# Minibinder variants against a LuxR family transcriptional regulator

The target is a two-component transcriptional regulator of the LuxR family from Sphingomonadaceae.

Target sequence: MKHVYVVDDDRDVRCSISFMLGAAGIHSRPFVSGEDLLDSVKELDPGCVLLDLRMPDLDGFQVMGALSERGVDWPVVVMTGHGEVPIAVRAMKMGAVDFLEKPFDESVLLAGLDRGFEMLEHRGEKRRAVLAARERIDLLTAREREVLEGLMRGLSNKLIARDLDISLRTVEMHRANMMSRLQVRNLAEALTLAVQAGMTPPSD

Starting binder sequence: MSREERRRELLRELKEWLEEIKREYGPDSRPAYYLERLLNAKTEEEGERILSEAYRELPPDQYQHVMQFFVLMRIYRSLQ

The two are predicted to dock like this:
């Protein structure tokens, strides 16, 4: 489910946005202030934050900073008044993924949120790929993993055999079994998977 | 501020940002490559192709820079 968190101190803006999103079948939750959102983040699912830059107390820049400090990497789409190019650039440099100039109609709003949802999907896809790679690497035996680590260091089978104090034939057997267990066709694919899983070669 | 003055200011900011990316990742880095291509893109469609390529290649933090640049270039082209 796609979640949108609308942060604006102006009730008319919040109501207008809620109406437009509801007409498009998008679930949204309004927040009267940045503090209101920040107090709730632990209870919320990941979503796109639609954030007004000019608010009393905590402005939108301070809210983005506070989200970052708490490790919240949800995409932020900022809303701002007309003619504020330097402010828009600053917001983007602070992590906003799109910028909407008020007033905006439904089509502009939805286009801006699509950028946020694209970023959220990209992060989810990359996270799932890392986890899947780690699960495949976790199937390896200890010896198979040690052989893979040696291959990541660029060592020949002979050098791996010496380092592990086993025969060259035994290294070749572990390498073949590793390739079969990982279901990869060649060394390049095995090394790619190891990097995806976040493996680093051990120091010499 | 006039549309032309805003346009010049935005371009200046984008070029400065590109230099920051070059310092962070290297002048020949993949994110710098994509940002330079976006600066030279003449149409929205060119920008979308660049963004699609970056989506497939870059980790999220680097891809985010490319998406942000794409959005700002769209604004730049909308200012006459």
């Amino acid at each position: 489910m796609k979640h949108v968190y609308v942060v604006d101190d102006d009730r008319d803006v919040r109501c207008s946005i809620s109406f437009m999103l509801g007409a498009a079948g998008i679930h949204s939750r309004p927040f009267v202030s940045g503090e209101d959102l920040l107090d709730s983040v632990k209870e919320l699912d990941p979503g796109c934050v639609l954030l007004d830059l000019r608010m009393p107390d905590l402005d939108g820049f301070q809210v983005m900073g506070a989200l970052s400090e708490r490790g919240v990497d949800w995409p932020v789409v900022v809303m701002t008044g007309h003619g504020e190019v330097p402010i828009a650039v600053r917001a983007m440099k602070m992590g906003a993924v799109d910028f909407l100039e008020k007033p905006f109609d439904e089509s502009v709003l939805l286009a801006g949120l699509d950028r946020g949802f694209e970023m959220l999907e990209h992060r989810g896809e990359k996270r799932r790929a890392v986890l899947a790679a780690r699960e495949r690497i976790d199937l390896l035996t200890a010896r198979e993993r040690e052989v893979l680590e040696g291959l990541m260091r660029g060592l020949s089978n002979k050098l791996i055999a010496r380092d592990l104090d086993i025969s060259l034939r035994t290294v070749e057997m572990h390498r073949a079994n590793m390739m079969s267990r990982l279901q990869v066709r060649n060394l390049a694919e095995a090394l790619t998977l190891a990097v995806q899983a976040g493996m680093t070669p051990p120091s010499d | 501020m006039s549309r032309e003055e805003r346009r010049r200011e935005l371009l200046r900011e984008l070029k400065e940002w590109l230099e920051e990316i070059k310092r962070e990742y290297g002048p020949d880095s993949r994110p710098a490559y994509y940002l330079e291509r976006l600066l030279n893109a003449k149409t929205e469609e060119e920008g979308e192709r660049i963004l699609s390529e970056a989506y497939r290649e870059l980790p999220p933090d680097q891809y985010q820079h490319v998406m942000q640049f794409f959005v700002l270039m769209r604004i730049y082209r909308s200012l006459q």

All structures and outcomes here are model predictions, untested by experiment.

## E9→P and Y55→H

With E9→P in binder helix 1 and Y55→H in helix 3, predicted binding is reduced. P9 loses the glutamate's contact with target P86. H55 still lies against target E118 and H122, but lacks the tyrosine's hydrogen bonds to H122 and E125. Those losses, or proline's tendency to disturb helices, could be responsible. The starting design remains the baseline.

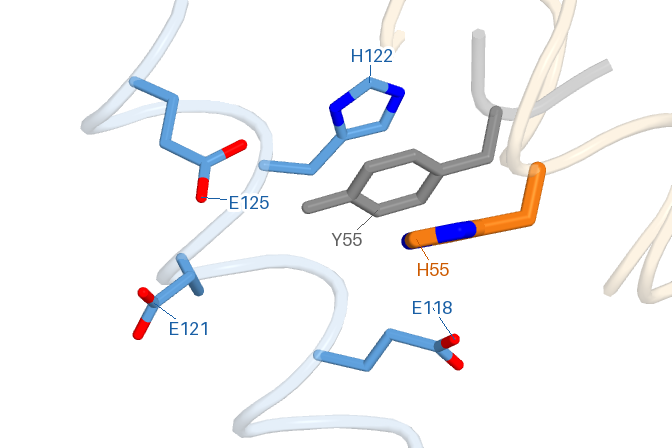
Y55→H near target E118, H122 and E125, with the old side chain gray, the new one orange and target residues blue. In every panel, a dashed line is a polar contact in that particular model; a bond that most other predictions lack is treated as absent in the text.

## F70→H and I75→F

The variant carrying F70→H and I75→F, both in helix 4, outperforms the baseline in silico. F70 rests against target R115, whereas H70 hydrogen-bonds to it. I75 has no lasting contact, but the larger F75 reaches target V85, A88 and F99, a nonpolar patch suited to an aromatic ring. Either change may contribute, and both enter the baseline.

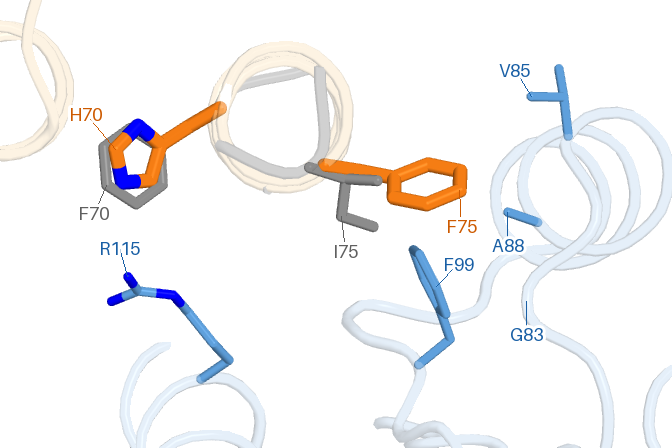
I75→F and F70→H with target V85, A88, F99 and R115.

## Q68→V and R74→Y

Together, Q68→V and R74→Y in helix 4 are predicted to impair binding severely. The model cannot place this variant reliably, so its contacts are unknown. In the baseline, Q68 hydrogen-bonds to the target backbone at M92 and A96, and R74 forms a salt bridge with target D98. Valine has no polar side-chain group and tyrosine no positive charge, which plausibly explains the decline. Neither is kept.

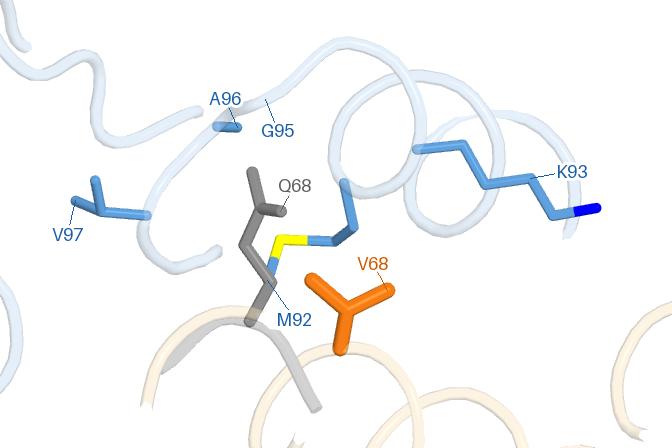
Q68→V beside target M92, G95 and A96.

## R6→L and E44→Y

Predicted binding is essentially unchanged by R6→L in helix 1 and E44→Y in helix 3. Position 6 trades a hydrogen bond to the target's G83 backbone for nonpolar contact with V85. At position 44, a salt bridge with target R115 becomes a hydrogen bond. The exchanges may be roughly equivalent or may offset each other, and the baseline stands.

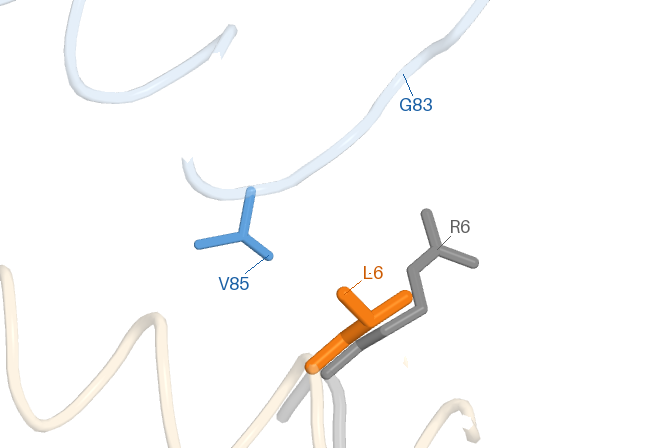
R6→L near target G83 and V85.

## Y63→M and V71→H

Combining Y63→M and V71→H in helix 4 makes the variant far less likely to bind, by the model. M63 loses the tyrosine's packing against target M119 and H122. H71 retains target M92 and hydrogen-bonds to the V97 backbone, but leaves D98 and F99, and the binder shifts on the target. The missing ring at 63, added bulk at 71, or both may be the cause. The pair is dropped.

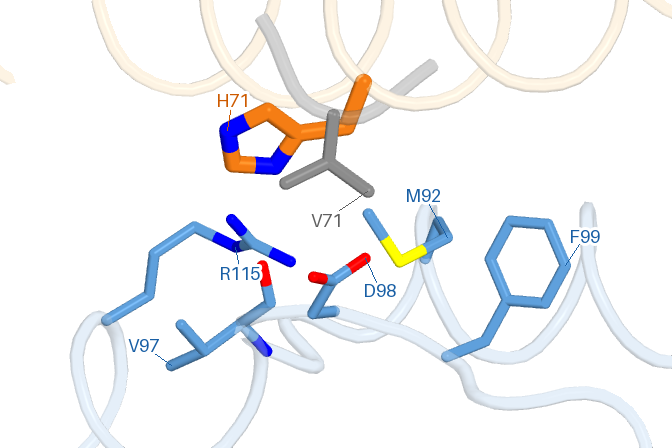
V71→H among target M92, V97, D98 and F99.

## V71→A

On its own, V71→A in helix 4 is predicted to boost binding. Valine touches target M92, D98 and F99, while alanine touches only D98, and the hydrogen bond from binder H70 to target R115 also disappears. The contacts therefore do not explain the gain. Alanine favors helices more than valine does and may fit this position more easily. A71 joins the baseline.

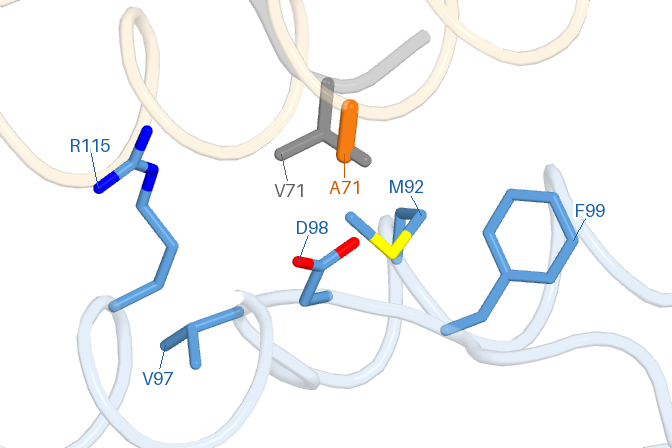
V71→A with target M92, D98 and F99.

## Y55→S and Y63→Q

The variant with Y55→S in helix 3 and Y63→Q in helix 4 underperforms by a wide margin in silico. The tyrosines together cover target E118, M119 and H122, whereas neither replacement holds a stable contact. Binder L58 also loses its backbone hydrogen bond to target H122. Smaller polar side chains apparently cannot span the gap to this target helix, so both tyrosines stay.

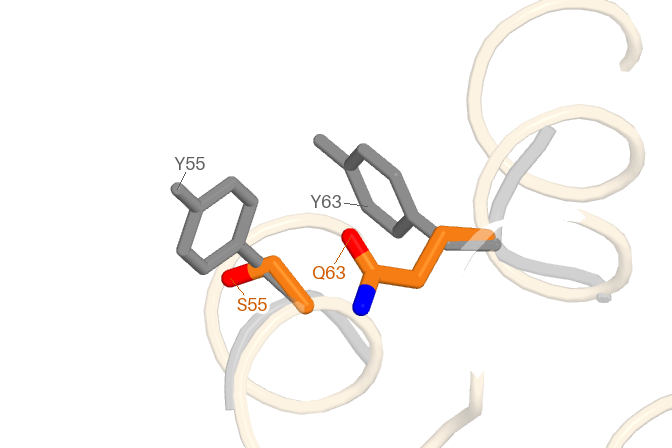
Y55→S and Y63→Q, with the old binder overlaid on the new pose and no target residue near enough to draw.

## E9→Q

E9→Q in helix 1 leaves predicted binding about the same. Glutamine lies against target V85 just as glutamate does in the baseline, suggesting that the charge matters little beside this nonpolar residue. The replacement is not adopted.

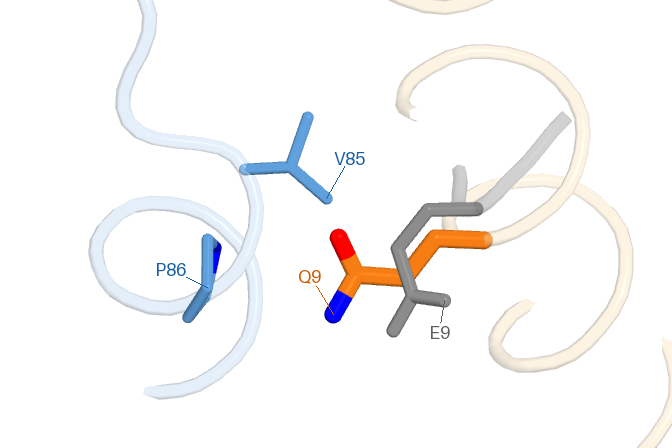
E9→Q next to target V85 and P86.

## E9→Y and H65→Y

Predicted binding is improved by E9→Y in helix 1 together with H65→Y in helix 4. Y9 extends the contact from target V85 to P86, both reasonable partners for a ring. Position 65 has no persistent target contact before or after. Elsewhere, binder L72 and F75 leave target A88 and reach F99 and E101, respectively. Y9 offers the more direct explanation, but its effect is not isolated. Both tyrosines are carried forward.

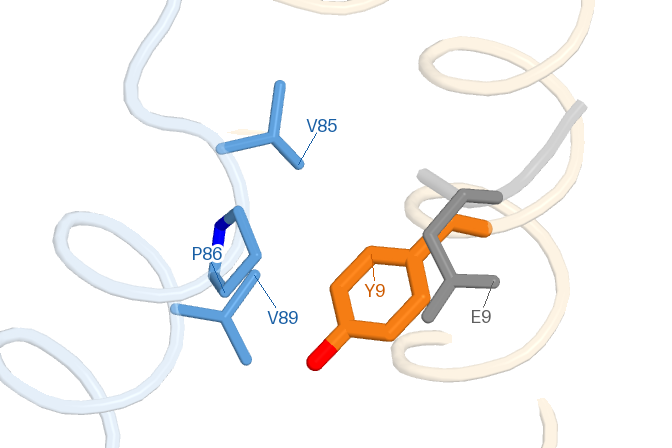
E9→Y with target V85, P86 and V89.

## P59→Q

P59→Q, in the loop before helix 4, performs on a par with the baseline in silico. Proline only grazes target H122, while glutamine lies along target K126 and hydrogen-bonds to it. The new bond brings no evident benefit, perhaps because it competes with water at the edge of the interface. P59 is retained.

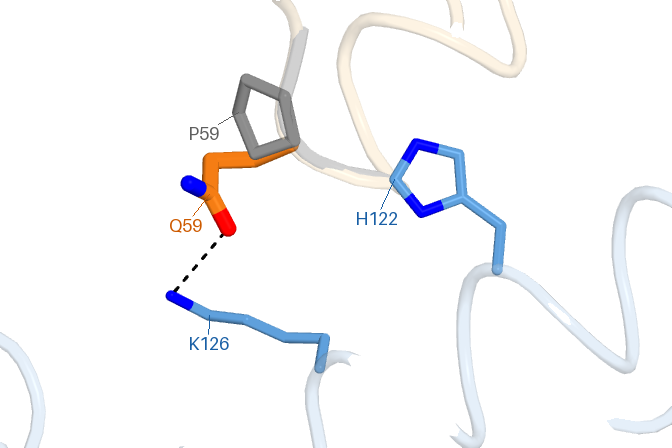
P59→Q near target H122 and K126.

## Y55→N and F75→N

Y55→N in helix 3 and F75→N in helix 4 are jointly predicted to diminish binding. N55 hydrogen-bonds to target E118 but gives up the tyrosine's contacts with H122 and E125. N75 keeps target F99 and loses V85 and E101. Asparagine probably covers too little surface at one or both sites, and the baseline is unchanged.

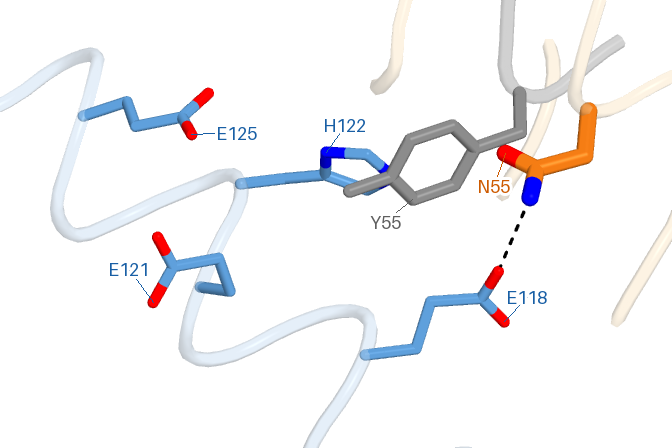
Y55→N with target E118, H122 and E125.

## P59→T and L72→I

With P59→T in the loop and L72→I in helix 4, the variant is less likely to bind, by the model. Like proline, T59 only brushes target H122. I72 keeps target M92 but loses F99, and binder E20 no longer pairs with target K93. Isoleucine branches closer to the backbone than leucine and may fit less well, although T59 could also contribute. Neither is kept.

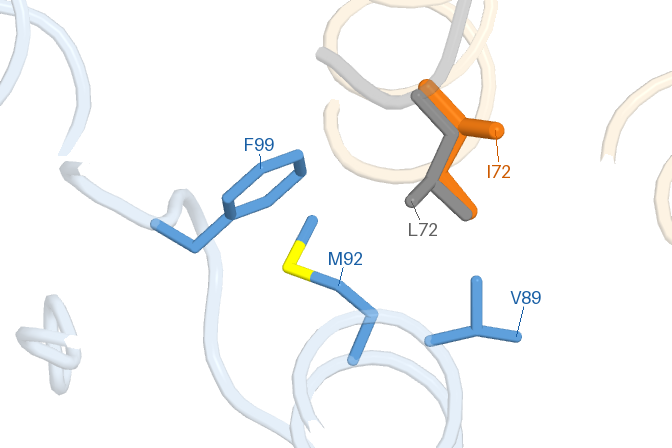
L72→I with target V89, M92 and F99.

## Q64→N and A71→E

Predicted binding is sharply reduced by Q64→N and A71→E in helix 4. The shorter N64 still meets target M119 but loses V97 and the hydrogen bond to R123. E71 gains a salt bridge with target R115, yet places a negative charge beside target D98, whose salt bridge with binder R74 is lost. Lost reach and charge repulsion are both plausible causes, and the pair is discarded.

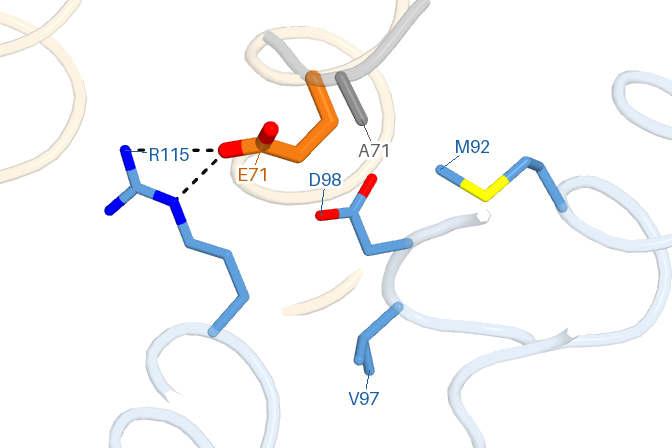
A71→E near target D98 and R115.

## L51→I

L51→I in helix 3 has no clear effect on predicted binding. Leucine rests against target R115, whereas isoleucine only skims E118. Binder R74 gains contact with target R115, which may compensate. The baseline keeps L51.

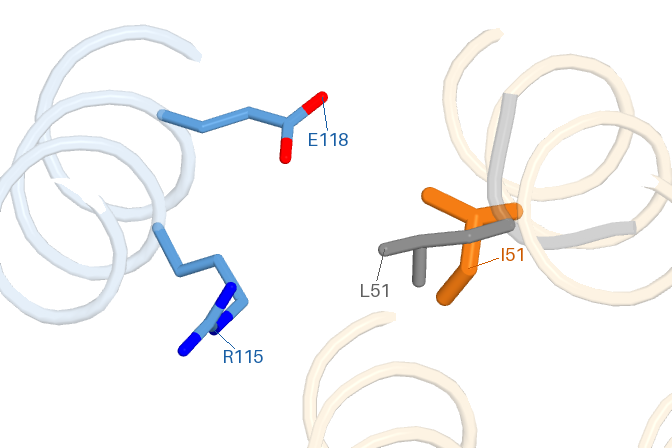
L51→I with target R115 and E118.

## E48→A and P60→E

E48→A in helix 3 and P60→E in helix 4 are predicted to impair binding greatly. A48 loses the salt bridge with target R115. Where proline nestles against target H122, R123 and K126, E60 pairs with R123 and K126 but also approaches the like-charged target D73. Binder Y55 and L58 lose their backbone hydrogen bonds to target H122. The new charge pairs seemingly fail to offset these disruptions, and neither replacement is kept.

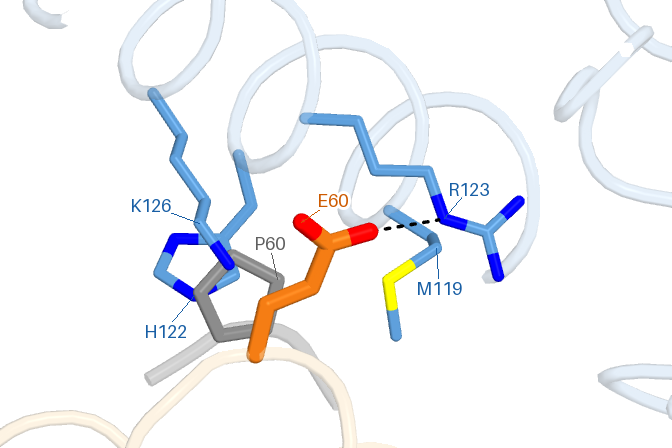
P60→E with target H122, R123 and K126.

## Final design

The best design carries E9→Y, H65→Y, F70→H, V71→A and I75→F. It far outperforms the starting design in silico, and its interface is predicted with confidence.

Final binder sequence: MSREERRRYLLRELKEWLEEIKREYGPDSRPAYYLERLLNAKTEEEGERILSEAYRELPPDQYQYVMQFHALMRFYRSLQ

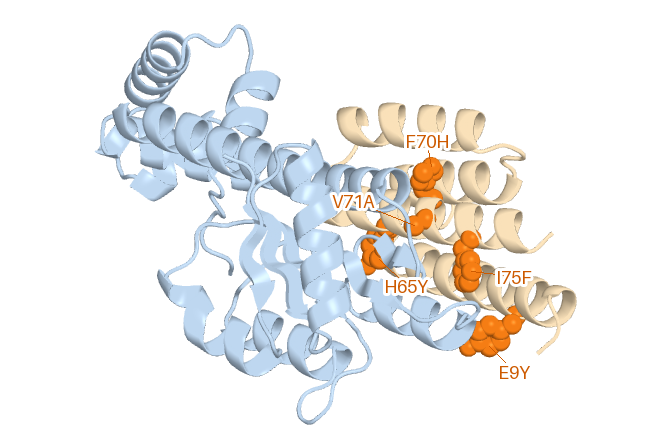
The final complex, with the target pale blue, the binder pale orange and side chains that differ from the start as orange spheres.

## What the predictions favor

The predictions favor broad nonpolar coverage of target V85, P86, M92 and F99, supplied by binder Y9, W17, L72 and F75. Along the target helix bearing E118, M119 and H122, they favor tyrosines at binder positions 55 and 63, with P60 and M67 alongside. Position 71, facing target D98, does best with a small alanine.

The favored polar contacts need reach or complementary charge: binder Q64 to target R123, Q68 to the backbone at M92 and A96, R74 to D98, and E48 to R115. Most of these preferences are inferred from paired replacements or contacts alone, and only A71 is isolated as a gain.

The modelled outcomes argue against shrinking the contacting aromatic residues, putting bulk or negative charge at position 71, and placing proline at position 9. They also discourage trading established contacts for new salt bridges that bring a like charge close to target D73 or D98.